# Notebook: editing an antibody Fv against a DUF721 domain protein

## The target and its site

The target is a DUF721 domain-containing protein from Sphaerotilaceae; DUF marks a domain of unknown function. The sequence used may be one domain of it.

Target sequence: MPAPTPIADALRGHNALNRLGQGLQDARRRFEAIAPALPAALAAQLQPGQVDDDGWTLMAANSAVAAKLRQLLPRLEERLHKADLHPARIRVRLLQR

The site is mostly helix surface, with a short strand and loop residues beside it. It is rich in small, nonpolar residues: Ala35, Pro36, Pro39, Ala40, Ala41 and Ala44. Charge sits around them at Arg28, Glu32 and Lys68, and the strand residues Leu46, Gln47 and Pro48 form one edge.

The binder is an antibody Fv. H: marks its heavy chain and L: its light chain, each numbered sequentially from its first residue.

Starting design, VH then VL: VH: DVQLQESGPGLVKPSQSLSLTCTVTGYSITDINNYNWIRQFPGNKLEWMGYINQIGVTRYNPSLKSRISITRDTSKNQFFLQLNSVTTEDTATYYCAINSENTFYWGQGTLVTVSA VL: DIVLTQSPTIMSVSPGEKVTLTCSASSSVNSDYLYWYQQKPGSSPKVWIYSASKLASGVPARFSGSGSGTSYSLTISSMEAEDAASYFCLQQYQTPLTFGGGTKLELK

In the starting model, H:Ile32, H:Asn34, H:Gln54, H:Ile55, H:Val57, H:Arg59 and H:Asn99 cover the helices and strand, while L:Asp32, L:Tyr33, L:Gln92, L:Tyr93 and L:Leu97 sit over Lys68 and the Pro39–Ala41 stretch. All structures and outcomes here are computed, not measured, so whether any design truly binds is unknown. Each variant is compared with the parent, the best design so far.

## 1. L:Y33D

The edit is in CDR-L1. In the parent, L:Tyr33 lies against the target's Pro39 and Ala41.

The variant comes out behind in the prediction, and the parent stays. The model does not place L:Asp33 with confidence. A likely reason is that a small, charged side chain is a poor partner for proline and alanine.

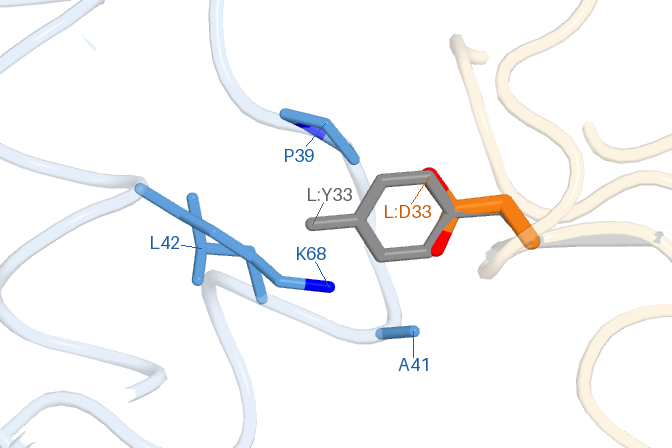
L:Y33D laid onto the earlier design's pose, with the old side chain in gray, the new one in orange and target residues Pro39, Ala41, Leu42 and Lys68 in blue. Here and below, any dashes link polar atoms that lie close in one sampled model; the description keeps to bonds found in a majority of the models.

## 2. L:Q92D

L:Gln92, in CDR-L3, rests on the target's Ala41. The edit replaces its amide with a shorter, negatively charged acid.

Predicted affinity increases, and L:Asp92 is carried forward. Its side chain now hydrogen-bonds to the backbone of target Ala40 and Ala41 and also touches Ala40. Those polar bonds probably account for the gain.

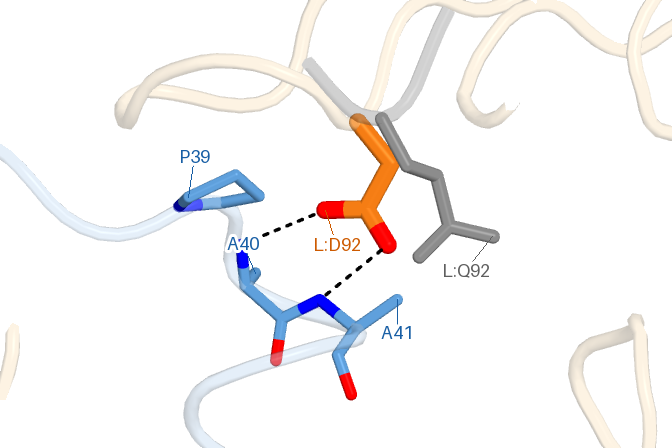
L:Q92D beside target residues Pro39, Ala40 and Ala41.

## 3. H:N34P

H:Asn34, in CDR-H1, hydrogen-bonds through its side chain to the backbone of target Ala40 and touches Ala44. The edit puts proline there.

The variant falls far behind in the prediction, so the parent is kept. No reliable placement emerges for H:Pro34. Proline cannot make the side-chain hydrogen bond and stiffens the loop's backbone; either could contribute.

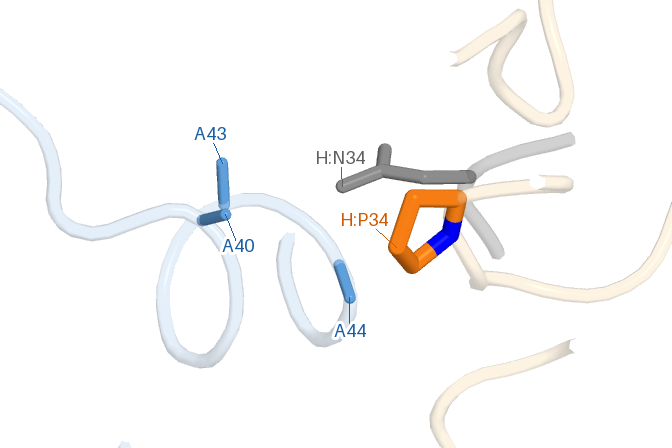
H:N34P beside target residues Ala40, Ala43 and Ala44.

## 4. H:N33Q

Next door in CDR-H1, H:Asn33 makes only slight contact with the target's Ala44. Glutamine keeps the amide and lengthens the side chain.

Predicted affinity decreases sharply, and the edit is dropped. The model is unsure where H:Gln33 goes. The extra length may not fit, but so slight a parent contact does not really explain so large a loss.

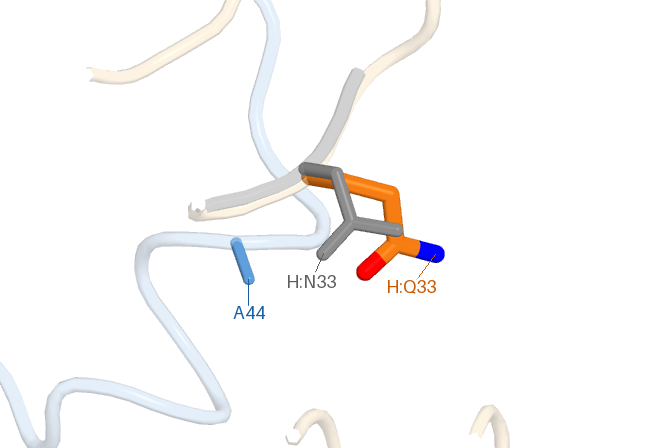
H:N33Q beside target residue Ala44.

## 5. L:D92L + L:T95I

Both edits are in CDR-L3. L:Asp92 hydrogen-bonds to the backbone of target Ala40 and Ala41, while L:Thr95 only grazes Ala35, Pro36 and Leu38.

The pair comes out far behind in the prediction; the parent stands. Neither new side chain is placed confidently. Leucine cannot replace the acid's hydrogen bonds, which may be part of the cause, but the share of each edit is unknown.

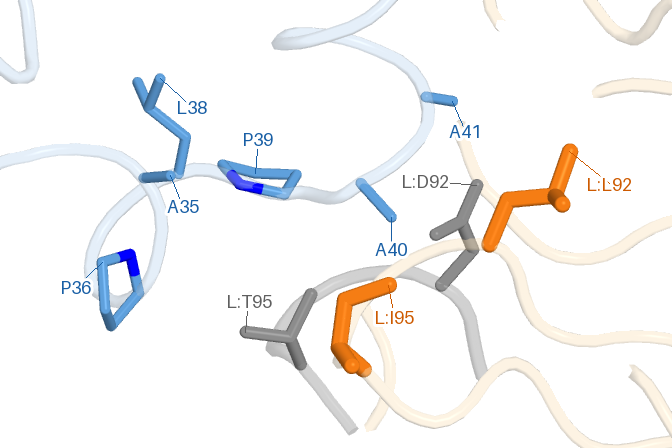
L:D92L and L:T95I beside target residues Ala35, Pro36, Leu38, Pro39, Ala40 and Ala41.

## 6. H:T103S

H:Thr103 is in CDR-H3 and has no steady contact with the target. Serine keeps the hydroxyl and removes a methyl group.

This variant comes out ahead in the prediction and becomes the parent. H:Ser103 does not touch the target steadily either, so the contacts leave the gain unexplained.

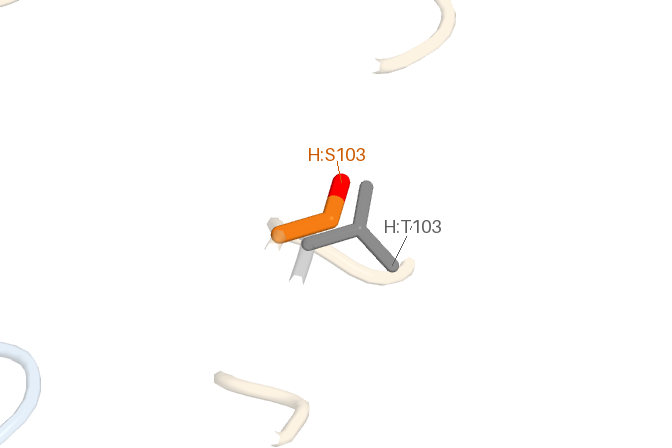
H:T103S, with no target residue close enough to be drawn.

## 7. H:I32Y + H:I55R

H:Ile32, in CDR-H1, is in contact with target Gln45, Leu46, Gln47 and Leu95. H:Ile55, in CDR-H2, touches Pro48, and its backbone hydrogen-bonds to Arg28.

With both edits, predicted affinity decreases greatly, and the parent is retained. The model finds no dependable position for either new residue. Placing arginine near the target's Arg28 risks repulsion between like charges, though the pair cannot show which edit does the harm.

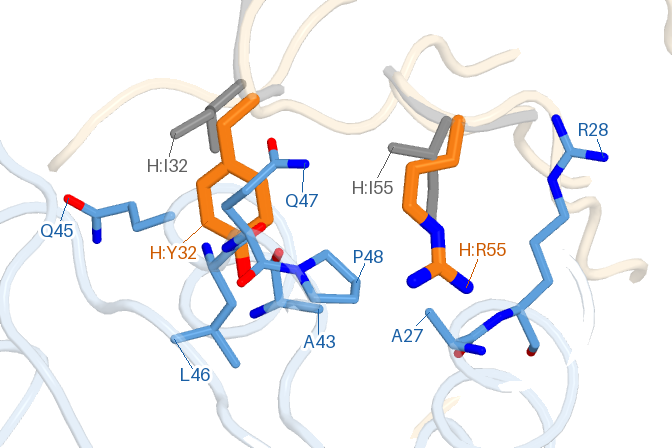
H:I32Y and H:I55R laid onto the earlier design's pose, with target residues Ala27, Arg28, Ala43, Gln45, Leu46, Gln47 and Pro48.

## 8. H:Y51R + H:N53L

Two CDR-H2 residues change together. H:Tyr51 lightly touches target Ala35, Ala40 and Ala43; H:Asn53 just reaches Phe31.

The variant lands far behind the parent in the prediction and is set aside. Both replacements lack a confident placement. Arginine brings charge to an alanine-rich surface, which may hurt, but the two effects cannot be separated.

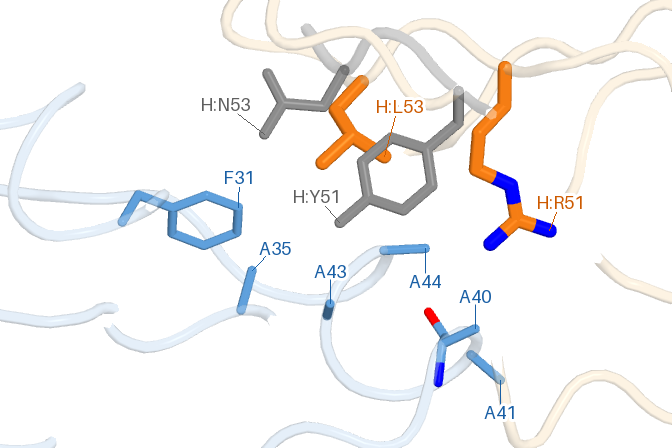
H:Y51R and H:N53L beside target residues Phe31, Ala35, Ala40, Ala41, Ala43 and Ala44.

## 9. H:N53P

Here H:Asn53 changes alone. Its only contact is the faint one with the target's Phe31.

Even so, predicted affinity drops by a large margin, and asparagine stays. H:Pro53 has no settled position in the model. Since little target contact is at stake, proline's rigidity may disturb the loop itself.

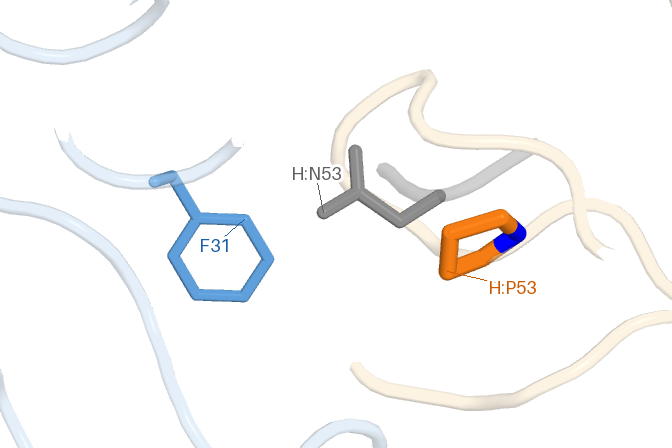
H:N53P beside target residue Phe31.

## 10. H:I32L + L:D92M

This variant joins a CDR-H1 edit to a CDR-L3 edit. H:Ile32 touches target Gln45, Leu46, Gln47 and Leu95. L:Asp92 touches Pro39 and Ala40, and its side chain hydrogen-bonds to the backbone of Ala40 and Ala41.

The result is far behind in the prediction, and neither edit is kept. Both new side chains are left without a trustworthy position. Methionine gives up the acid's hydrogen bonds, a plausible part of the loss; what leucine contributes is unclear.

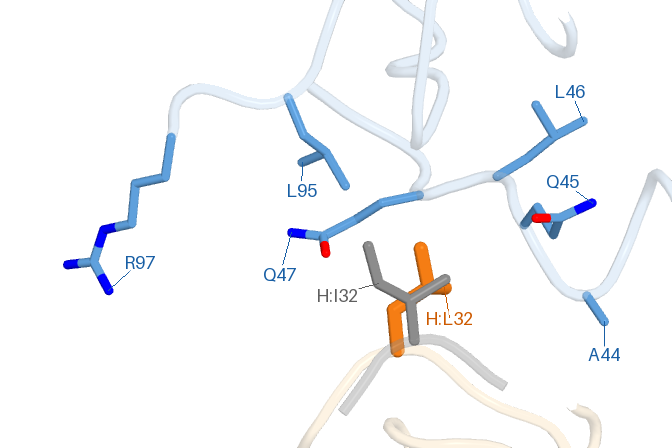
The H:I32L edit beside target residues Ala44, Gln45, Leu46, Gln47, Leu95 and Arg97.

## 11. H:I55A

H:Ile55 touches the target's Pro48, and its backbone hydrogen-bonds to Arg28. Alanine removes most of the side chain.

Predicted affinity decreases strongly, leaving the parent in place. H:Ala55 is not positioned with confidence. The likely cost is lost nonpolar bulk beside Pro48.

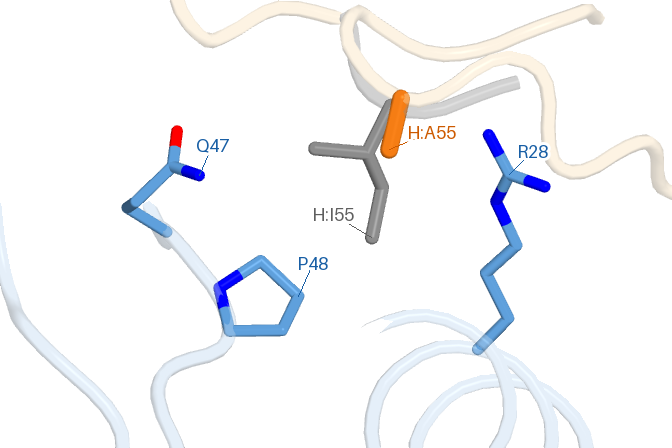
H:I55A laid onto the earlier design's pose, with target residues Arg28, Gln47 and Pro48.

## 12. L:D92M

Methionine now replaces L:Asp92 alone, putting at stake the side-chain hydrogen bonds to the backbone of target Ala40 and Ala41.

The variant comes out behind in the prediction, though not drastically, and the acid stays. L:Met92 keeps only backbone-to-backbone hydrogen bonds with Ala40 and Ala41. The whole pose shifts: L:Asp32 gains a salt bridge with Lys68, while H:Asn34 loses its hydrogen bond to Ala40. Loss of the acid's polar contacts probably matters, but the shift blurs the cause.

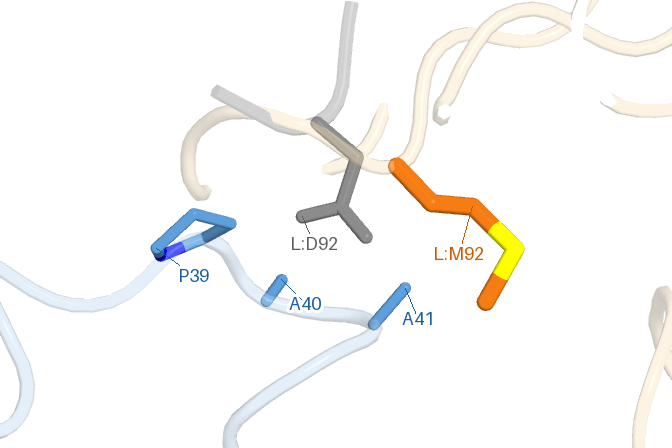
L:D92M beside target residues Pro39, Ala40 and Ala41.

## 13. H:N34L + L:T95Y

H:Asn34 hydrogen-bonds through its side chain to the backbone of target Ala40 and touches Ala44. L:Thr95 makes slight contact with Ala35, Pro36 and Leu38.

Together the edits raise predicted affinity, and both are carried forward. H:Leu34 gives up the hydrogen bond but touches Ala40, Ala43 and Ala44; L:Tyr95 only brushes Pro36. Elsewhere, H:Ile55 gains contacts with Leu24 and Ala27, while H:Asn33 loses a backbone hydrogen bond with Ala44. Leucine's nonpolar match to the alanines may help, but the credit cannot be divided.

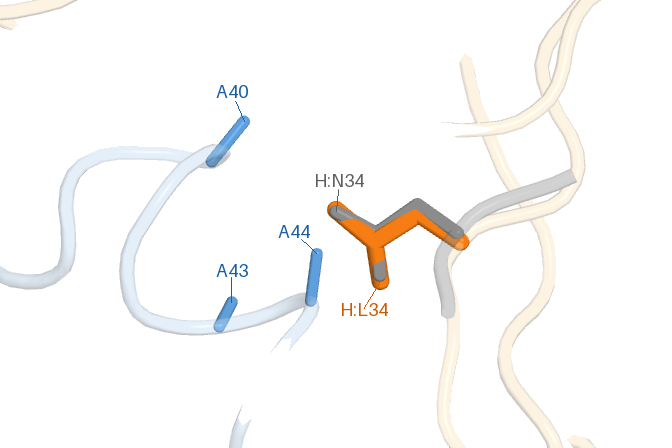
The H:N34L edit beside target residues Ala40, Ala43 and Ala44.

## 14. H:I32W + H:L34I

Both edits are in CDR-H1. H:Ile32 touches target Gln45, Leu46, Gln47 and Leu95, and H:Leu34 covers Ala40, Ala43 and Ala44.

The variant comes out far behind in the prediction; the parent remains. Yet H:Trp32 keeps the old contacts, adds Met59, Ala60 and Ala61, and hydrogen-bonds to Gln47, while H:Ile34 touches the same three alanines as leucine did. The contacts do not explain the loss. Tryptophan's bulk may carry a cost they do not show.

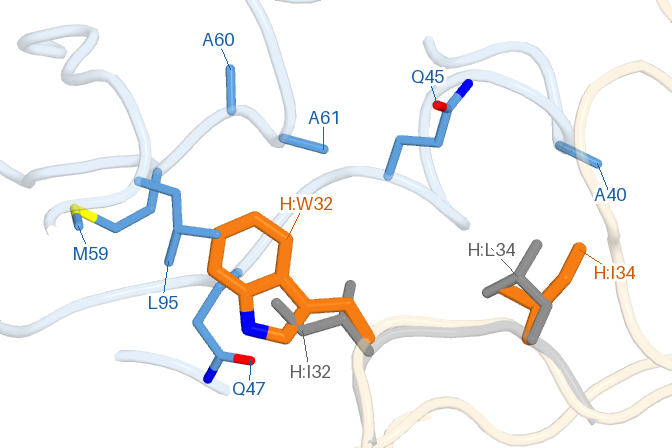
H:I32W and H:L34I beside target residues Ala40, Gln45, Gln47, Met59, Ala60, Ala61 and Leu95.

## 15. H:R59L

H:Arg59, in CDR-H2, lies against the target's Ala35 and Pro36. Leucine removes its positive charge.

Predicted affinity increases, and H:Leu59 joins the parent. It touches the same two residues, so the gain is probably one of character: a nonpolar side chain suits alanine and proline better than a charged one.

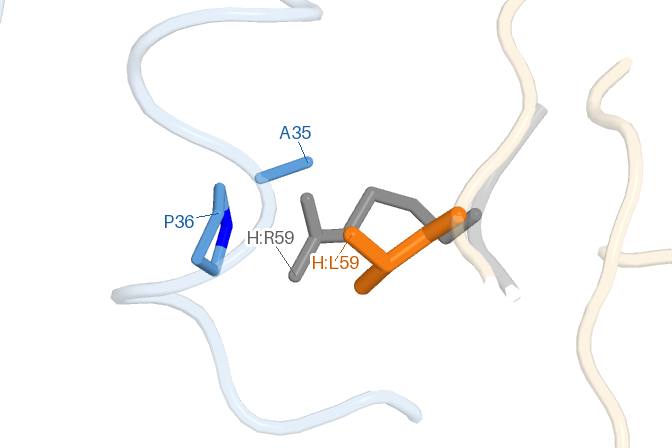
H:R59L beside target residues Ala35 and Pro36.

## 16. L:Y33M

L:Tyr33 returns to the test, now touching only the target's Pro39. Methionine is nonpolar and flexible but not aromatic.

The prediction puts the variant level with the parent, which keeps its tyrosine. L:Met33 also lies against Pro39, suggesting that nonpolar contact matters more here than an aromatic ring.

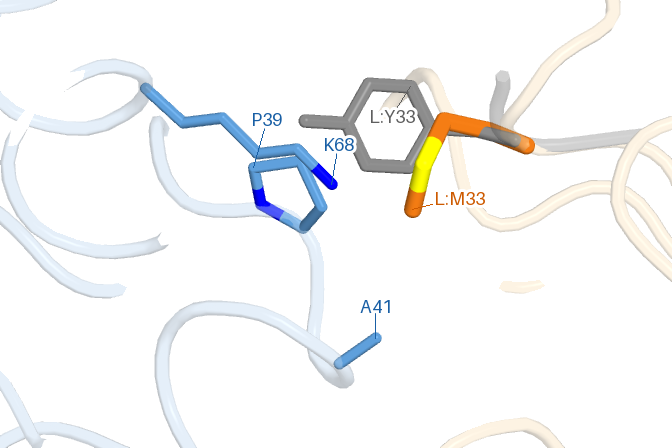
L:Y33M beside target residues Pro39, Ala41 and Lys68.

## The final design

The best design is the parent from variant 15. It carries L:Q92D, H:T103S, H:N34L, L:T95Y and H:R59L, and it comes out far ahead of the start in the prediction.

Final design, VH then VL: VH: DVQLQESGPGLVKPSQSLSLTCTVTGYSITDINLYNWIRQFPGNKLEWMGYINQIGVTLYNPSLKSRISITRDTSKNQFFLQLNSVTTEDTATYYCAINSENSFYWGQGTLVTVSA VL: DIVLTQSPTIMSVSPGEKVTLTCSASSSVNSDYLYWYQQKPGSSPKVWIYSASKLASGVPARFSGSGSGTSYSLTISSMEAEDAASYFCLQDYQYPLTFGGGTKLELK

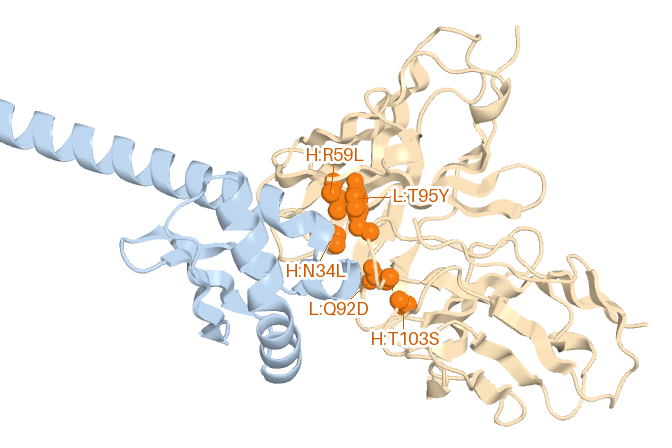
The whole final complex, with the target in pale blue, the binder in pale orange and the side chains that differ from the start as orange spheres.

## What this target wants from a binder

The predictions favor nonpolar side chains over the alanine and proline surface. Leucine at H:59 suits Ala35 and Pro36. At L:33, tyrosine and methionine serve equally well against Pro39, while aspartate does worse. H:Leu34 belongs to a favorable pair, but its own share is unproven.

L:92 is the exception: it wants an acid that can hydrogen-bond to the backbone of Ala40 and Ala41, and methionine alone does worse.

Along the strand edge, the predictions favor keeping H:Ile55, since alanine is much worse. H:Ile32 also looks worth keeping, although its replacements were tried only alongside other edits. H:Gln54, untested, hydrogen-bonds to Leu46 and Gln47.

What to avoid is proline at H:34 or H:53 and glutamine at H:33. Light contact does not make a loop position free to change. Nor do more contacts guarantee a better prediction, as the tryptophan pair shows. The gain from H:T103S remains unexplained, and H:Arg72, close to the target's Arg28 with the same charge, is an untested weak point.